A minibinder against a GntR family transcriptional regulator

The surface this binder covers is largely β-sheet: two exposed strand edges, a patch of aliphatic and aromatic side chains between them, and several arginines around the rim. It belongs to a DNA-binding GntR family transcriptional regulator from Streptosporangiaceae, possibly a single domain of the protein.

The target sequence is: MRDIADLLRIAVDIPLVVRRHLVVLDGHPAATADSYIPAHLVEGTRIARPEKIPGGVHAALAEILGAPLTRAVETLVARMPTLVETETLQLLPGTPVVELVRTIHAGDRPVEVTAWLFDASRHRFVYDVPMD

The starting 70-residue binder is: MKKGLKVELLGVTPESTIRVKDEVYLIVLEEDEDEDEDEDDDGLKERVLRRQRAEYEVSPEIKDVLAIIN

Predicted complex (target, then binder):
Amino acid sequence: MRDIADLLRIAVDIPLVVRRHLVVLDGHPAATADSYIPAHLVEGTRIARPEKIPGGVHAALAEILGAPLTRAVETLVARMPTLVETETLQLLPGTPVVELVRTIHAGDRPVEVTAWLFDASRHRFVYDVPMD
Amino acid sequence: MKKGLKVELLGVTPESTIRVKDEVYLIVLEEDEDEDEDEDDDGLKERVLRRQRAEYEVSPEIKDVLAIIN
């Protein structure tokens, strides 16, 4: 949690809206995603409610801020799960996870962090990289 | 043109059901001084001020798990 506040460049006592998701395929948990946004940026908006956002959270956030989202920083770590993570994703013993943390910026300002946790046995990670 | 990471969920068929369980919280992080000395994650805990829940289904045609929550 201090890492989230550090990534957002905020004090730890600043309220956050957290959008927490569990993705379930055919009754089996596959991934979690926790999205963190400083509350004052989105209070009273649909982002602060548990409903699907047409056009996506990032487009809605850019509209609310009146500024484009310009940069994303993504880090991936493959690791063994904690006990809580094993229970949440119903992992078989020895199943690793991939943690993806994405920080979105408007200009130089970090405005949203999403932390994904994937069952590594059930996902393929694909990069499409243009080569100039 | 924006390119980047896609995460494919394996084992999806046209007959599959993909459900998303959502929770939205208003939280405050605070120092965890009084709770527990056995493990210091980062010395912080979440204080939940408000909680709301929803659940919905998404199309199994979704190719990118990252797009599911947007």

The binder's first strand pairs with the target from Arg122 to Asp128, and its second runs along the target from Val12 to Asp26. A third strand and a C-terminal helix add side-chain contacts. All structures and binding changes here come from computation, and none has been measured. Each mutant is compared with the template, the best design up to that point.

With Val7Pro/Thr17Asn, the binder is predicted to hold the target less firmly. Binder Val7, in the first strand, rests against target Phe118, His123 and Phe125. Proline loses His123, while the backbone hydrogen bond from binder Gly4 to target Asp128 and the salt bridge from binder Glu8 to target Arg124 also go. Asn17 keeps threonine's bonds to target Asp26. Proline, which lacks an amide hydrogen and fits strands poorly, is the likelier cause.

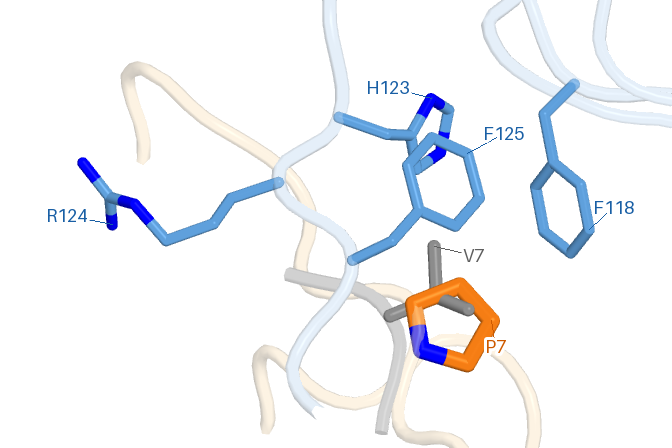
Val7Pro near target Phe118, His123, Arg124 and Phe125, with the old side chain gray, the new one orange and target residues blue. Only one of the repeated predictions is pictured each time, with dashes for its possible hydrogen bonds; the discussion ignores those that don't recur across predictions.

The next model carries Val7Leu/Ala54Met, which appears to impair binding. Leu7 touches the same target residues as valine, and Met54, in the third strand, reaches beyond target Pro50 to Glu51 and Lys52. The contacts do not explain the loss.

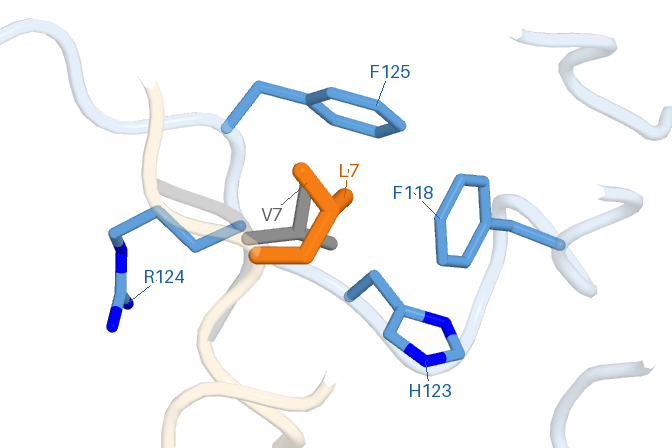
Val7Leu beside target Phe118, His123, Arg124 and Phe125.

There is reason to expect that Leu10Arg/Ile69Val makes binding neither stronger nor weaker. Arg10, in the loop after the first strand, gains a hydrogen bond to the backbone of target Ser121, but replaces leucine's packing against Arg124 with a nearby like charge. In the helix, Val69 keeps target His21 and Ala33 and loses Trp116. Gains and losses may cancel.

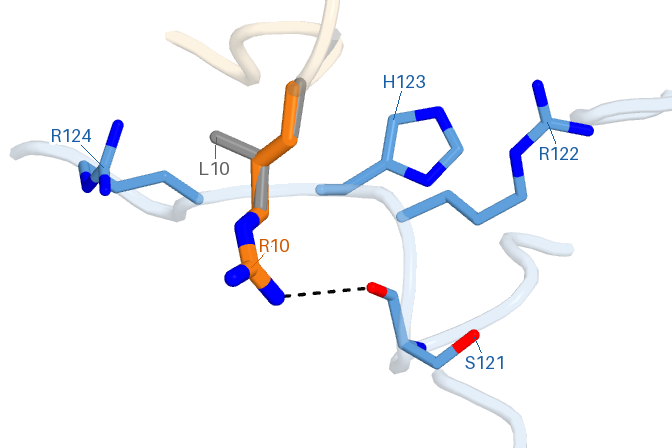
Leu10Arg beside target Ser121, Arg122, His123 and Arg124.

With Thr17Asp/Leu44Ile, the modelled binder holds on about as firmly. Asp17 preserves the bonds to target Asp26, which use the binder's backbone, though neighboring Ser16 loses its own. Ile44, in the third strand, keeps target Val12 but lets go of Met1 and Arg2.

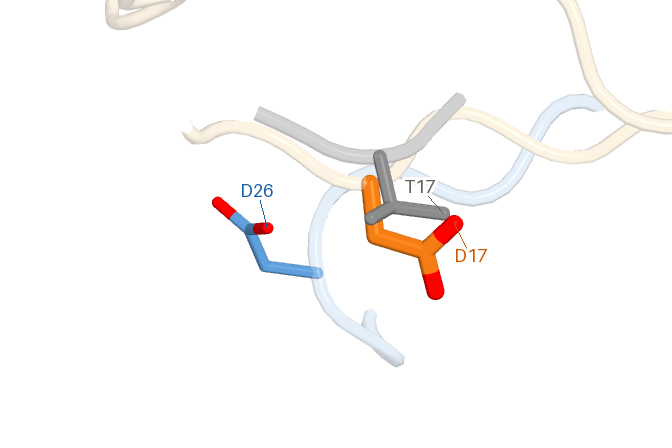
Thr17Asp beside target Asp26.

Modelling Lys3Tyr/Leu44Ser appears to leave binding essentially unaffected. Binder Lys3 only grazes target Asp128, whereas tyrosine lies against Glu74 and Arg102 and hydrogen bonds to both. Ser44 gives up all of leucine's contacts, so one mutation could be masking the other.

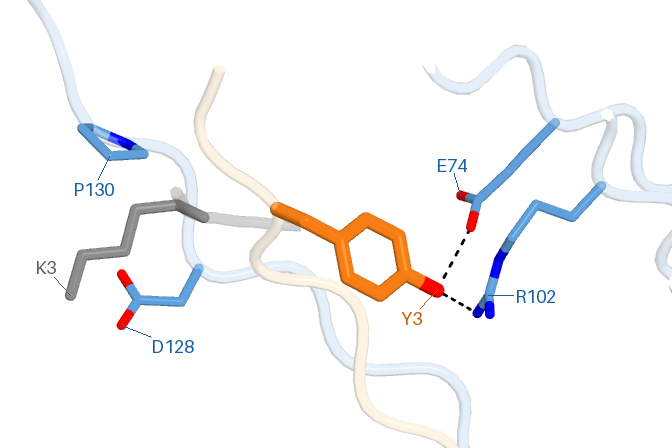
Lys3Tyr with target Glu74, Arg102, Asp128 and Pro130.

We can expect Leu44Met/Leu66Met to make binding neither stronger nor weaker. Met66, in the helix, takes over leucine's hydrophobic contacts with target Leu100 and Trp116. Met44 finds no lasting partner, which suggests that leucine's contacts with the target's N-terminal region contribute little.

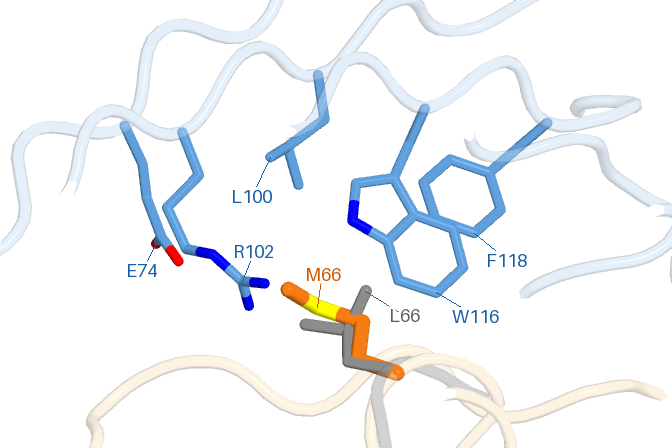
Leu66Met with target Glu74, Leu100, Arg102, Trp116 and Phe118.

With Val7Leu/Ile18Phe, the predicted grip is weaker. Phe18, in the second strand, settles against target Leu25, which isoleucine only brushes, and Leu7 again keeps valine's partners. Every replacement of Val7 has now accompanied a loss. Its compact, β-branched shape may suit this strand, though it is never mutated alone.

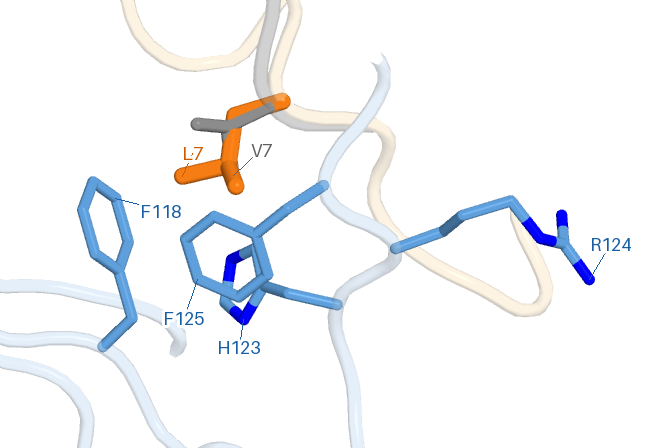
Val7Leu near target Phe118, His123, Arg124 and Phe125.

Asp42Ile is modelled next, and appears to leave binding about the same. Binder Asp42, in an acidic loop, hydrogen bonds to the backbone of target Met1 and Arg2, while isoleucine makes no persistent contact. Bonds between a loop and a chain terminus, both probably mobile, seem dispensable.

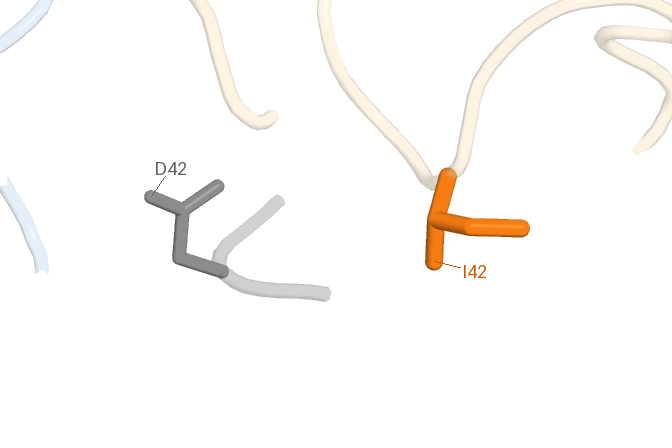
Asp42Ile, with the old binder laid onto the new pose and no target residue close enough to draw.

Leu10Ser/Val12Trp is expected to make binding weaker. Ser10 retains the backbone pairing with target Arg122 and adds a hydrogen bond there, but no longer covers His123 and Arg124. Binder Val12 sits against target Leu25, which the bulkier tryptophan hardly reaches. Both loop positions lose packing, and either could be responsible.

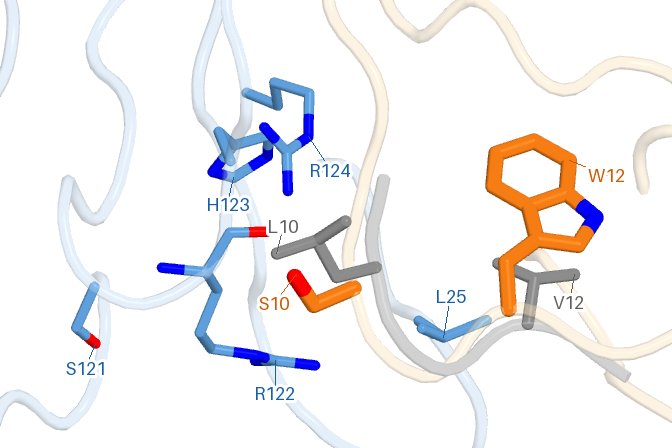
Leu10Ser/Val12Trp with target Leu25, Ser121, Arg122, His123 and Arg124.

With Lys6Val/Glu61Lys, the binder is predicted to hold the target more firmly. Val6 makes the same backbone hydrogen bond to target Val126 as lysine, and loop position 61 has no regular contact in either form. The contacts offer no explanation, although valine's preference for β-structure might steady the first strand. This mutant becomes the template.

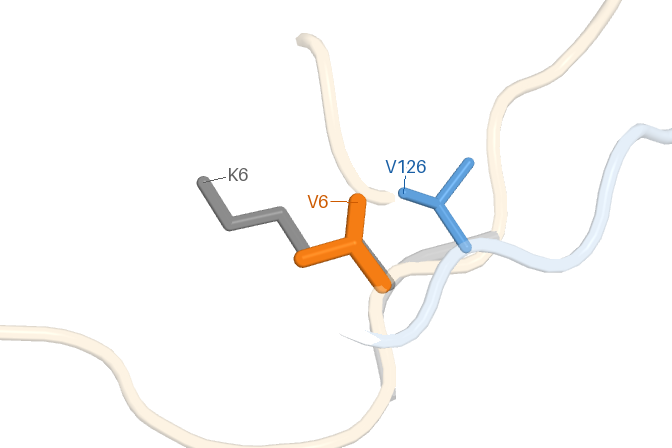
Lys6Val beside target Val126.

In the model, Asp41Glu appears to leave binding much as it is. Neither side chain engages the target from this loop, and the charge is conserved. Elsewhere, binder Leu5 picks up target Leu76 without evident benefit.

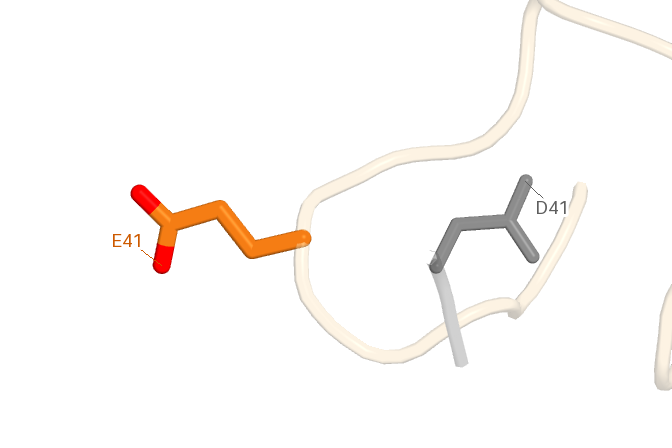
Asp41Glu, with the old binder laid onto the new pose and no target residue near enough to show.

There is reason to expect that Tyr25Leu makes binding stronger. Binder Tyr25, in the second strand, pairs with the backbone of target Val18, lies against Val18 and Arg20, and hydrogen bonds to Arg20. Leucine keeps all but that last bond. Meanwhile binder Glu46 forms a salt bridge with Arg20, and binder Leu29 reaches target Leu16 while losing Met1. The smaller side chain may fit better and leave the arginine freer to meet the glutamate. Leu25 joins the template.

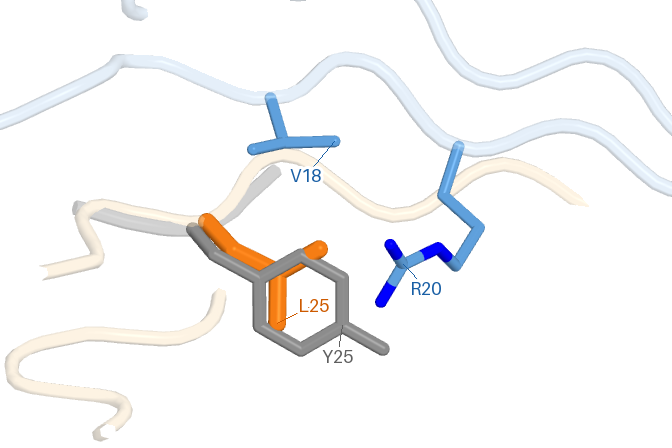
Tyr25Leu beside target Val18 and Arg20.

With Lys21Thr/Lys45Ile, the computed hold is about as firm. Thr21 keeps the second strand's backbone bond to target Leu22 but loses lysine's packing against it. Position 45, in the third strand, stays clear of the target either way. Neither lysine seems essential.

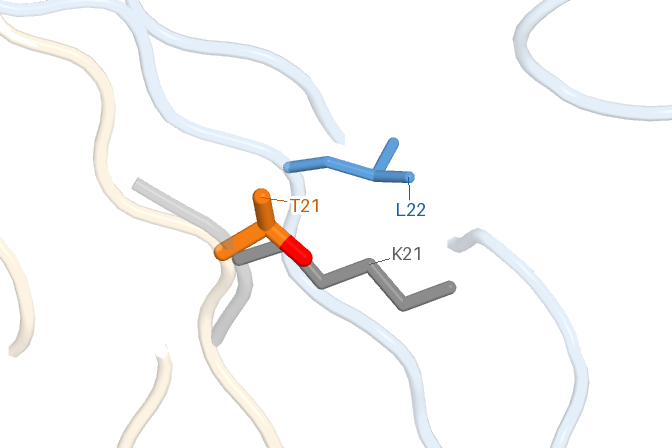
Lys21Thr beside target Leu22.

The model of Arg50Thr/Ile69Val suggests enhanced binding. Position 50, in the third strand, has no stable contact before or after, and Val69 this time retains target His21, Ala33 and Trp116. The end of the binder adjusts: Ile68 meets target Val23, and Asn70 meets His58 while losing its backbone bond to Gly56. Valine may seat the helix better, but it brought no net gain alongside Leu10Arg, so the credit cannot be assigned. Both mutations enter the template.

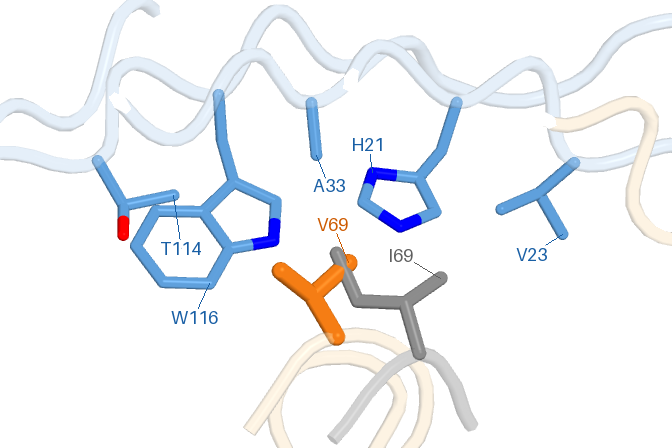
Ile69Val with target His21, Val23, Ala33, Thr114 and Trp116.

Leu25Phe is expected to make binding much weaker. Phenylalanine keeps leucine's contacts with target Val18 and Arg20, while binder Ile68 and Asn70 lose target Val23 and His58. The local contacts do not account for so large a drop. Since leucine outperforms both tyrosine and phenylalanine, I infer that a rigid ring fits this site poorly.

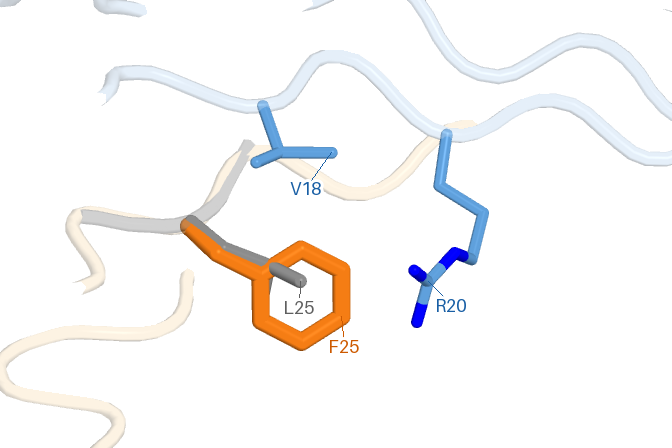
Leu25Phe beside target Val18 and Arg20.

With Lys2Met/Ile27Phe, the binder is predicted to hold less firmly. Met2 loses only a glancing contact with target Pro130. Phe27, in the second strand, keeps target Val18 and the backbone bond to Leu16, but trades packing against Leu16 for Met1 and Tyr36. Binder Leu25 and Glu46 both lose target Arg20, so the ring may be disturbing its neighbors.

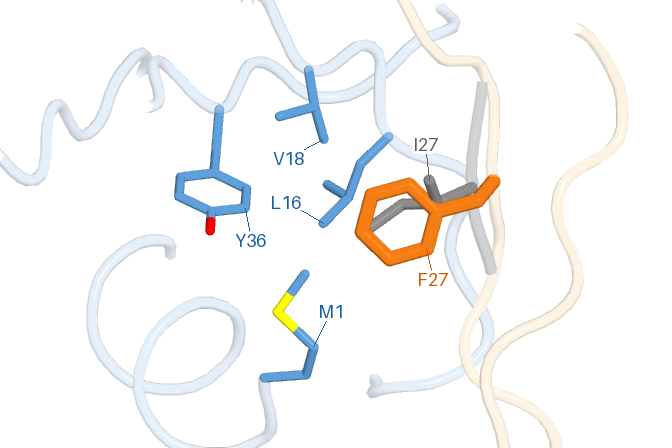
Ile27Phe with target Met1, Leu16, Val18 and Tyr36.

The best design overall carries Lys6Val/Tyr25Leu/Arg50Thr/Glu61Lys/Ile69Val. It is predicted to bind far better than the starting design, and its interface is modelled with confidence.

Its sequence is: MKKGLVVELLGVTPESTIRVKDEVLLIVLEEDEDEDEDEDDDGLKERVLTRQRAEYEVSPKIKDVLAIVN

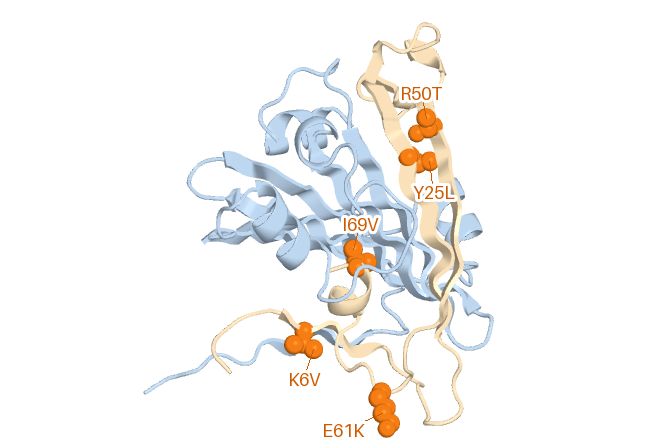
The final complex, with the target pale blue, the binder pale orange and side chains that differ from the start as orange spheres.

For this target, the predictions favor backbone pairing along both strand edges, supported by modestly sized aliphatic side chains. The clearest preference is leucine at binder position 25, against target Val18 and Arg20, with isoleucine nearby at 27 and Glu46 placed to pair with the arginine. On the other edge they favor keeping binder Val7 against the target's aromatic patch, Glu8 opposite Arg124, and packing from Leu10 and Val12. In the helix, leucine or methionine serves at 66, and valine or isoleucine at 69, near target Trp116. Val6, Thr50 and Lys61 are worth retaining, although their individual contributions are unresolved.

The predictions argue against aromatic rings at binder position 25 and, less certainly because these came in pairs, against proline or leucine at 7, serine at 10, tryptophan at 12 and phenylalanine at 27. Positions 41, 42 and 44 appear tolerant. Larger side chains that merely add contacts bring no predicted gain in the combinations tried, so fit along the paired strands seems to matter more than reach.